# Substitutions in a nanobody against a TetR-family regulator

Target, a TetR-family transcriptional regulator from Stigmatella: MGTVERRERQKAEVRTTILRVARELVVREGFEGLTMRKLAEAIEYSPAAIYLHFKNRDDIARALCLQGFEELLARLEPAAREPVAVRRLRALAEAYVGFGLEHPETYRLLFMTDPEYTTDIFRSPGDSGGRAFQVLTGLVDALKHQGEVADTVGTVPLAEVLWGALHGLVSLKLTCPIFPTSSVDQLLETLTGLCTLGSAKRAS

Starting nanobody: QVQLVESGGGLVQAGGSLRLSCAASGFTVGDLNNYWYRQAPGKEREWVAAIYTFGDRTEYADSVKGRFTISRDNAKNTVYLQMNSLKPEDTAVYYCYVYWGGEYWGQGTQVTVSA

The two are predicted to dock like this:
Amino acid sequence: MGTVERRERQKAEVRTTILRVARELVVREGFEGLTMRKLAEAIEYSPAAIYLHFKNRDDIARALCLQGFEELLARLEPAAREPVAVRRLRALAEAYVGFGLEHPETYRLLFMTDPEYTTDIFRSPGDSGGRAFQVLTGLVDALKHQGEVADTVGTVPLAEVLWGALHGLVSLKLTCPIFPTSSVDQLLETLTGLCTLGSAKRAS
Amino acid sequence: QVQLVESGGGLVQAGGSLRLSCAASGFTVGDLNNYWYRQAPGKEREWVAAIYTFGDRTEYADSVKGRFTISRDNAKNTVYLQMNSLKPEDTAVYYCYVYWGGEYWGQGTQVTVSA
């Protein structure tokens, strides 16, 4: 391994360590608990090392959001492989809600903090946000192709409404002390039932 | 810019085969769901085949199942539709399609299957 290659590997290892500690602070104390000062105190590297990799707190937040969304996408991938569309809908819904409830501070940072932090996640088709959206549009198209949703339903609007509904369930669980009162299982059963109500061909 | 260009259409006798190609630019074909649609004269555009992200799952309309195969070649950034055992009912303009911030259709390629 040459000197340039060793230096680049060491630089990447420092960046990874900074992000790991920053994530631990966010998990423990929320995003409000992440400050450059607290990060410098928690890390074994000098404060100057942090500024070599990240300009400011917002730069760290964007990197944490990228990591968090990649983790969400990885959580969705096994569910996305289910061949029966109605079962895939339920599996994806369970994976999404499970992610949000198991990682509440990451979820807040991703979707409930600052949209500028997620700009890079949705910039191109290859980004994790773009790929996750393809999972949803592919699911809706499969629901239509398998006769669970009418062909006249718009694929993109239904995918967006589905995402909005799942986000609503998670965000209510994270922010409202009383609602929802129904179990996650009951909520997802109801949501998936609503998504398939428009199959006029099944009713006839 | 997302662009799709179909090719490989033509005239073929019933029972014959054709392979359609959809050359993509502006994105990597493995990152989006890719679809083939067709439109016969006087009919609405109908879905034919899909190849999805994650695991390259494929799906087919009942009318073509077992006869058509969708595939992709990431190195060439191209999606294919292999059409075997063609019937006169398969006569249509065939389009490839993706969605990313908007709908993207190719220009279409004519397939004509003579009796």

The site on the target is largely helical, taking in Leu73 to Arg81 and Gly130 to Gln146, with loop residues such as Pro83 and Pro125 alongside. The nanobody meets it mainly through its three binding loops, CDR1, CDR2 and CDR3. Numbering runs sequentially along each chain and follows no antibody scheme.

All structures and binding outcomes here are computational predictions, and none has been measured. Each mutant is compared with the parent sequence, meaning the best design up to that point. Substitutions are always in the nanobody.

## p.Glu59Asp

This CDR2 substitution is predicted to leave the stability of the complex about the same. Glu59 hydrogen-bonds to the target's Gln146, whereas the shorter aspartate only grazes Gln146 and Ala142. The nanobody's Tyr52 also loses its bond to the target's His145, so neither bond appears essential. The parent sequence stands.

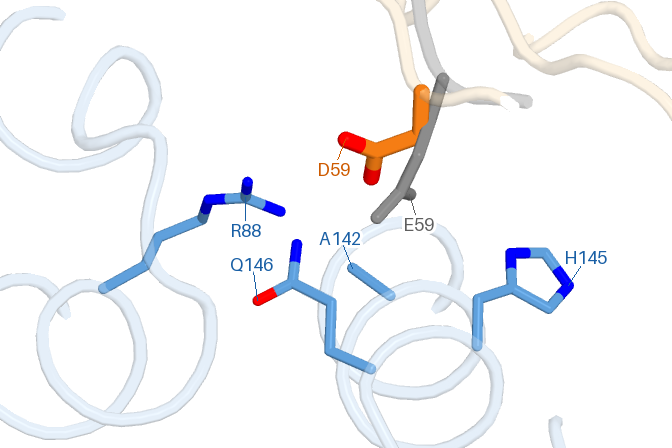
The p.Glu59Asp substitution near the target's His145 and Gln146, with the old side chain gray, the new one orange and target residues blue. Dashes in these pictures mark polar contacts in a single prediction; the text counts only contacts that most of the models share.

## p.Leu32Val

No appreciable change is predicted for p.Leu32Val in CDR1, and it is not kept. Leucine touches the target's Pro125 and Gln134, while valine reaches only Gln134. Neighboring Asp31 loses its contacts with Pro125 and Gly126, but small gains by the nanobody's Tyr35 and Trp100 may compensate.

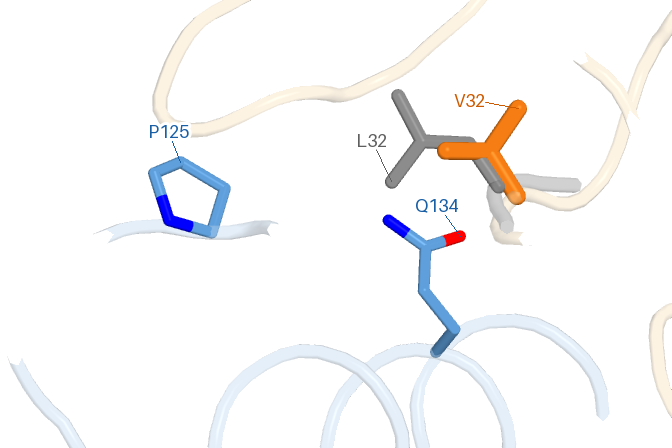
The p.Leu32Val substitution with the target's Pro125 and Gln134.

## p.Asp31Ser

The p.Asp31Ser mutant is predicted to destabilize the complex greatly and is dropped. Asp31 in CDR1 rests against the target's Pro125 and Gly126, and serine retains only Pro125. Two CDR2 contacts also disappear. The earlier mutants tolerate these same losses, so the contacts do not explain the size of the effect.

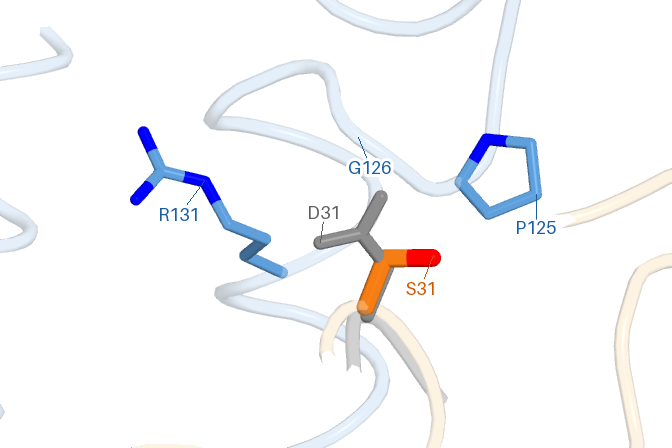
The p.Asp31Ser substitution beside the target's Pro125, Gly126 and Arg131.

## p.Asn33Lys/p.Tyr52Lys

Together, these substitutions are predicted to destabilize the complex severely. In the parent sequence, which is retained, Asn33 in CDR1 makes three hydrogen bonds with the target's Gln134, and Tyr52 in CDR2 covers Gly138 and bonds to His145. The mutant cannot be placed reliably on the target. Two long, charged side chains may fit this close-set surface poorly, but their effects cannot be separated.

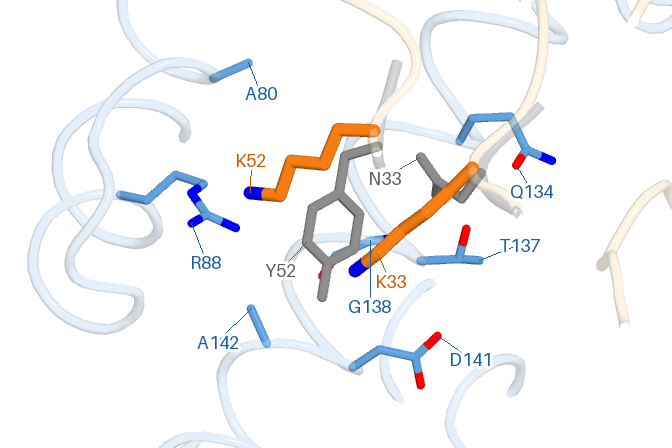
The p.Asn33Lys/p.Tyr52Lys mutant laid onto the parent's pose, near the target's Gln134, Gly138 and Asp141.

## p.Gly30Asp/p.Tyr35Arg

A large destabilization is predicted for this CDR1 pair, which is discarded. Position 30 makes no consistent contact with the target as either residue. Tyr35 lies against the target's Asp141 and hydrogen-bonds to it, and arginine substitutes a salt bridge. Losing the ring may be costly, as may restricting a flexible glycine.

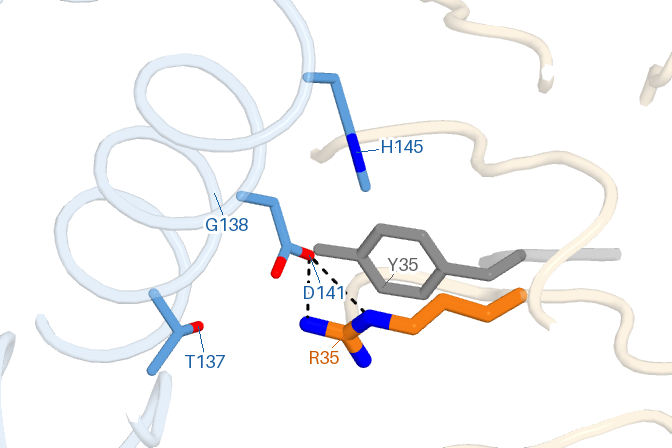
The p.Tyr35Arg substitution near the target's Asp141 and His145.

## p.Arg57Glu

Reversing this CDR2 charge is predicted to have little effect, so the parent sequence stays. Arg57 touches the target's Arg81 and Pro83 and bonds to the Arg81 backbone, but sits near the like-charged Arg88. Glutamate removes that clash of charges while keeping only a contact with Arg81. The benefit and the losses may cancel.

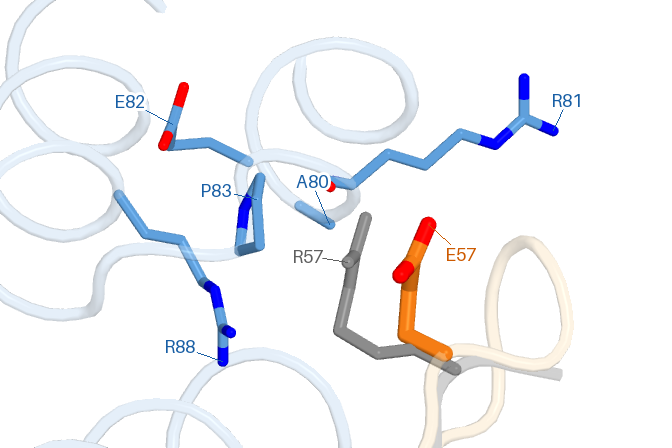
The p.Arg57Glu substitution with the target's Arg81, Pro83 and Arg88.

## p.Asn34His/p.Gly101Tyr

This pair is predicted to stabilize the complex, and the mutant becomes the parent sequence. Position 34 in CDR1 has no regular target contact before or after. In CDR3, Tyr101 gains a hydrogen bond to the backbone of the target's Phe122, where glycine offered nothing. Either substitution could also help by shaping a loop, so neither can be credited alone.

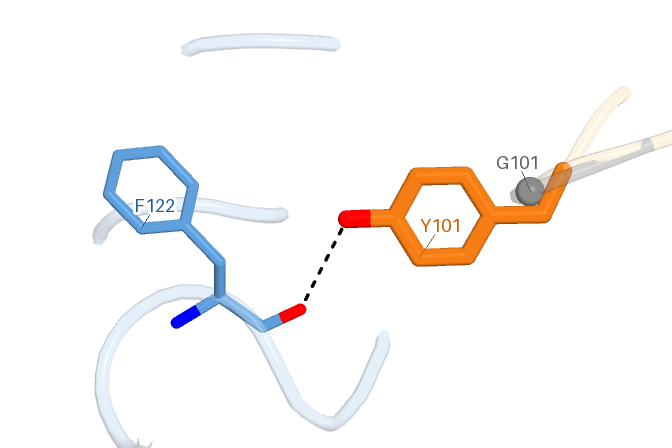
The p.Gly101Tyr substitution with the target's Phe122.

## p.Trp100Val

Valine at this CDR3 position is predicted to destabilize the complex sharply and is rejected. Trp100 spreads across the target's Ser124, Pro125 and Gly130, whereas valine touches only Pro125. The nanobody's Asn33 also loses a bond to Gln134. Small residues such as glycine leave the backbone accessible, which probably suits a broad, flat ring.

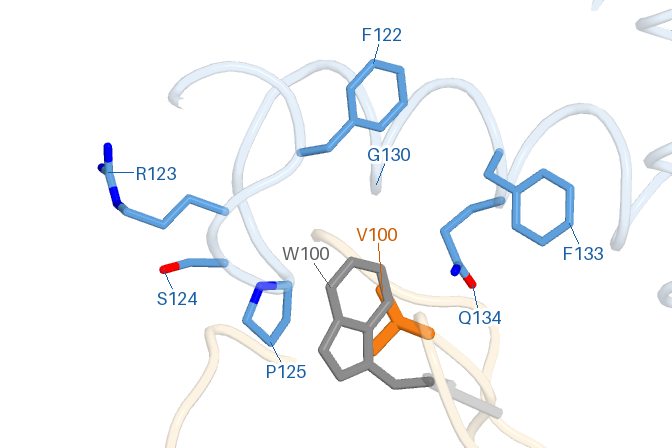
The p.Trp100Val substitution near the target's Ser124, Pro125 and Gly130.

## p.Asn33His

The p.Asn33His substitution is predicted to be strongly destabilizing, and asparagine stays. Histidine bonds to the backbones of the target's Gln134 and Gly138, but gives up asparagine's other two bonds to Gln134. The nanobody's Thr53 loses touch with that glutamine too. A compact amide that both donates and accepts hydrogen bonds seems better matched here than a ring.

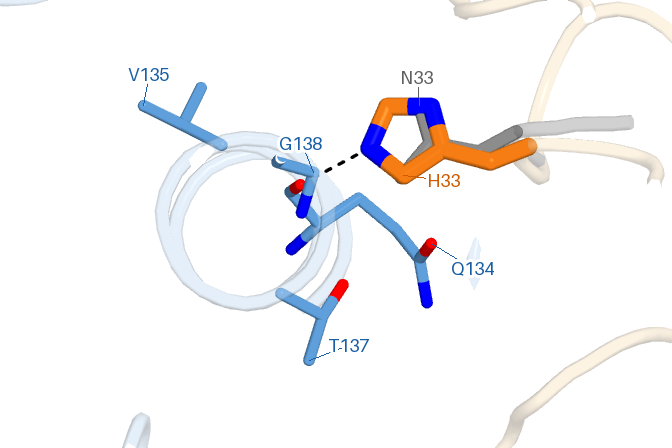
The p.Asn33His substitution beside the target's Gln134 and Gly138.

## p.Tyr99Arg

Arginine at position 99 in CDR3 is predicted to stabilize the complex and is carried forward. Tyrosine lies against the target's Phe133 and Val156. Arginine instead touches Thr155 and forms a salt bridge with Asp141, while the bond from its backbone to Gln134 persists. The charge pair probably outweighs the lost hydrophobic contacts.

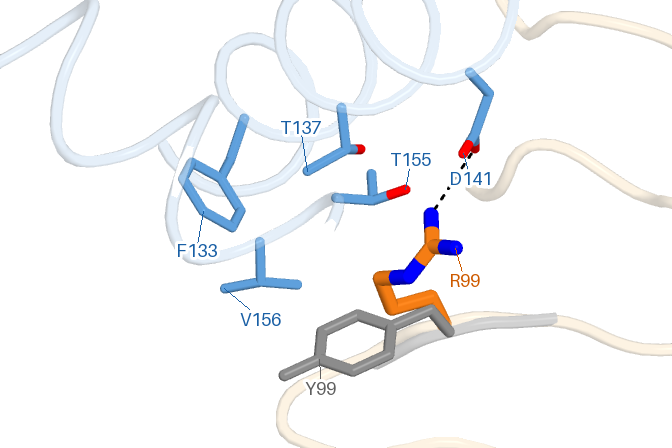
The p.Tyr99Arg substitution among the target's Phe133, Asp141, Thr155 and Val156.

## p.Arg99Phe

With p.Arg99Phe, the complex is predicted to be far less stable. Phenylalanine recovers the contacts with the target's Phe133 and Val156 but forfeits Thr155 and the Asp141 salt bridge. Both aromatic residues thus fall short of arginine, supporting a preference for positive charge here. Arg99 remains.

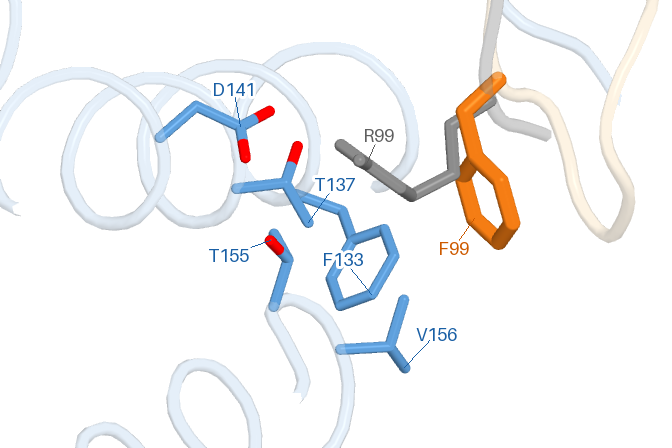
The p.Arg99Phe substitution with the target's Phe133, Asp141 and Val156.

## p.Tyr35Lys

This substitution is predicted to destabilize the complex and is not adopted. In the current parent sequence, Tyr35 bonds to the target's Asp141 and rests against both it and His145. Lysine offers only a salt bridge to Asp141, which apparently cannot replace the ring's fit. The charge that suits position 99 does not help at position 35.

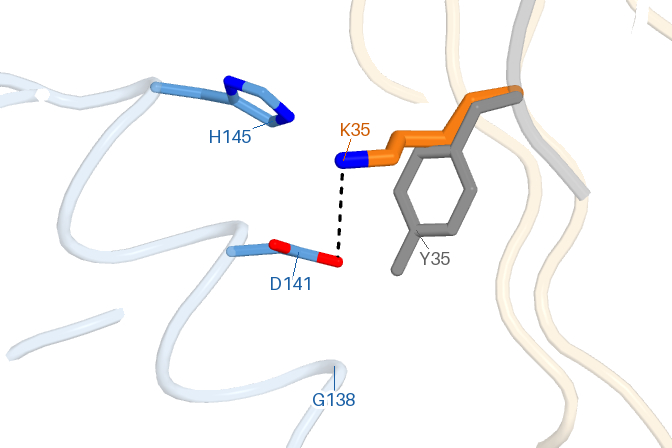
The p.Tyr35Lys substitution near the target's Asp141 and His145.

## p.Trp100Gln

Glutamine at position 100 is predicted to destabilize the complex substantially, so tryptophan is kept. Like valine, it reaches the target's Pro125 but misses Ser124 and Gly130, and new contacts by its CDR3 neighbors do not make up the difference. The similar result with a polar and a nonpolar replacement suggests that ring area matters.

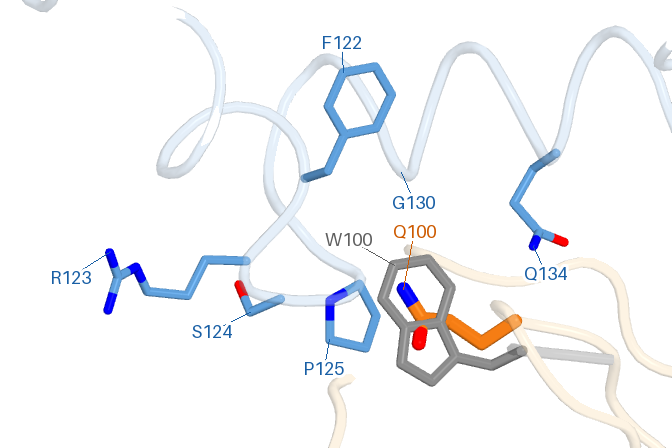
The p.Trp100Gln substitution beside the target's Ser124, Pro125 and Gly130.

## p.Asn33Ala/p.Tyr35His

A large loss of stability is predicted for this double mutant, which is set aside. Ala33 keeps only the bond from its own backbone to the target's Gln134. His35 still bonds to Asp141 but no longer touches His145. Either loss could contribute, and their shares are unknown.

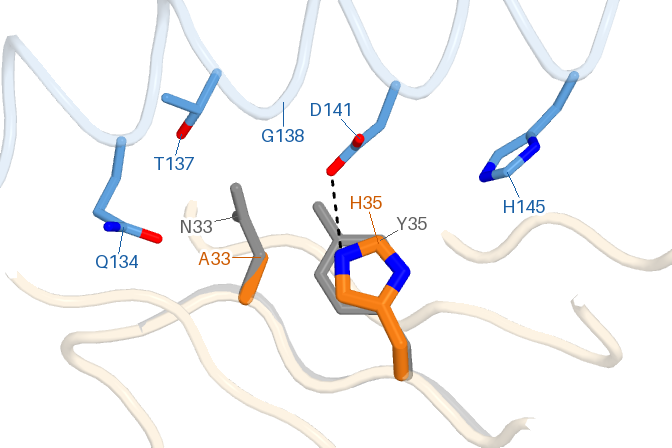
The p.Asn33Ala/p.Tyr35His substitutions with the target's Gln134, Asp141 and His145.

## p.Tyr101Leu

Predicted stability is essentially unchanged by p.Tyr101Leu, and the parent sequence keeps tyrosine. Leucine loses the bond to the target's Phe122 backbone and makes no lasting contact in its place. The earlier gain from p.Asn34His/p.Gly101Tyr may therefore owe more to His34, or to replacing glycine, than to that bond.

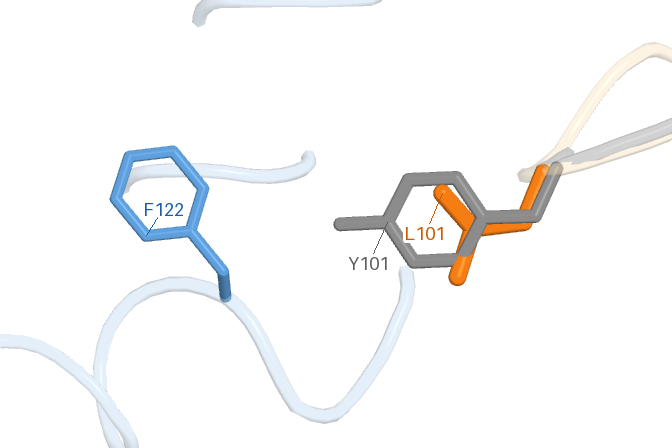
The p.Tyr101Leu substitution with the target's Phe122.

## p.Phe54His/p.Arg99Lys

These substitutions are predicted to destabilize the complex and are not retained. Phe54 in CDR2 nestles among the target's Leu73, Glu77, Ala80 and Val135, while the smaller, more polar histidine reaches only Ala80 and Val135. Lys99 reproduces arginine's contacts, including the salt bridge. This points toward position 54 as the cause, although no mutant isolates it.

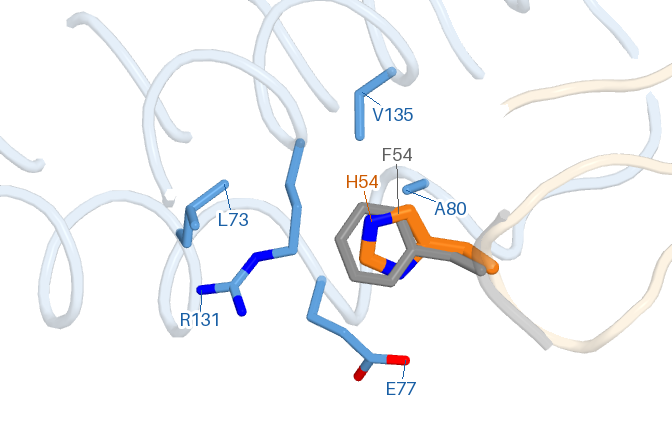
The p.Phe54His substitution among the target's Leu73, Glu77, Ala80 and Val135.

## p.Arg57Leu

Leucine at position 57 is predicted to stabilize the complex and joins the parent sequence. It gives up the target's Arg81 but keeps Pro83, and it places no positive charge near Arg88. The nanobody's Arg99 also gains a contact with Thr137. Since glutamate removed the like charge without benefit, the advantage may lie in doing so while keeping nonpolar contact with the proline.

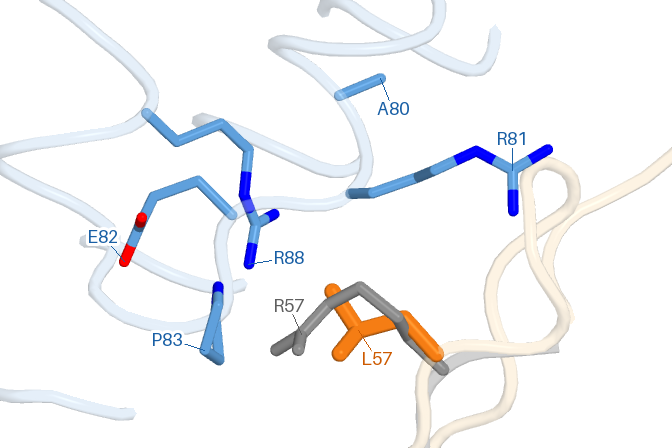
The p.Arg57Leu substitution near the target's Arg81, Pro83 and Arg88.

## p.Tyr35Trp

The p.Tyr35Trp mutant is predicted to destabilize the complex, leaving the parent sequence in place. Tryptophan touches the target's Asp141 without hydrogen-bonding to it and loses His145. The nanobody's Tyr52 and Glu59 lose their bonds to His145 as well, suggesting that the larger ring disturbs its surroundings.

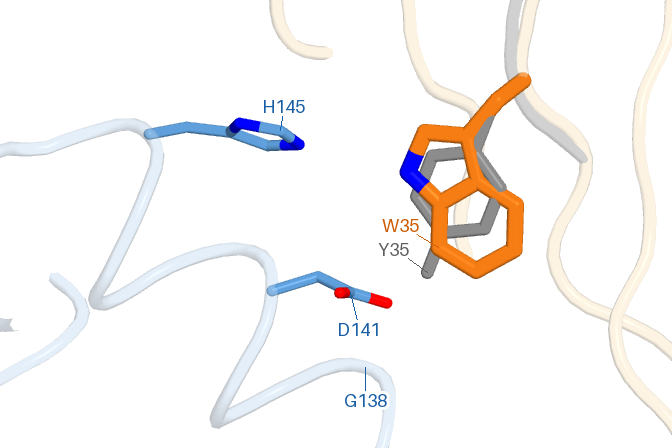
The p.Tyr35Trp substitution beside the target's Asp141 and His145.

## The final design

The best design carries p.Asn34His/p.Arg57Leu/p.Tyr99Arg/p.Gly101Tyr. Its interface is modelled with confidence, and it is predicted to form a much more stable complex than the starting nanobody.

Final nanobody: QVQLVESGGGLVQAGGSLRLSCAASGFTVGDLNHYWYRQAPGKEREWVAAIYTFGDLTEYADSVKGRFTISRDNAKNTVYLQMNSLKPEDTAVYYCYVRWYGEYWGQGTQVTVSA

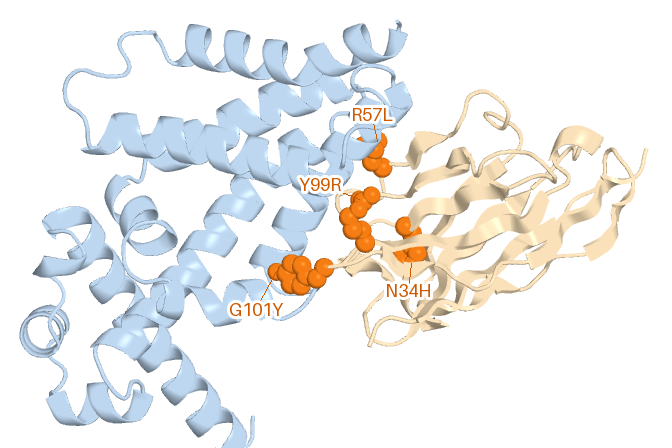
The whole final complex, with the target pale blue, the nanobody pale orange and side chains that differ from the start as orange spheres.

## What this target wants from a binder

The predictions favor a precise polar fit around the target's Gln134 and Asp141. The nanobody's Asn33 supplies a small amide for Gln134. Asp141 is best served by a positive side chain at position 99, with arginine the best supported, and by tyrosine at position 35, which both bonds to it and reaches His145.

Around this center, the predictions favor a broad Trp100 ring over the target's Ser124, Pro125 and Gly130, a nonpolar Leu57 against Pro83, and probably Phe54 in the patch near Leu73 and Val135. Asp31 is worth keeping, though its role is unexplained, as is the His34 and Tyr101 pair. Positions 32, 59 and 101 each tolerate the replacement tested.

The models argue against shrinking Trp100, replacing Asn33, putting an aromatic residue at position 99, or exchanging Tyr35 for a charged or bulkier side chain. A new salt bridge or hydrogen bond is not by itself a predicted gain, and each has to be weighed against the contacts it displaces.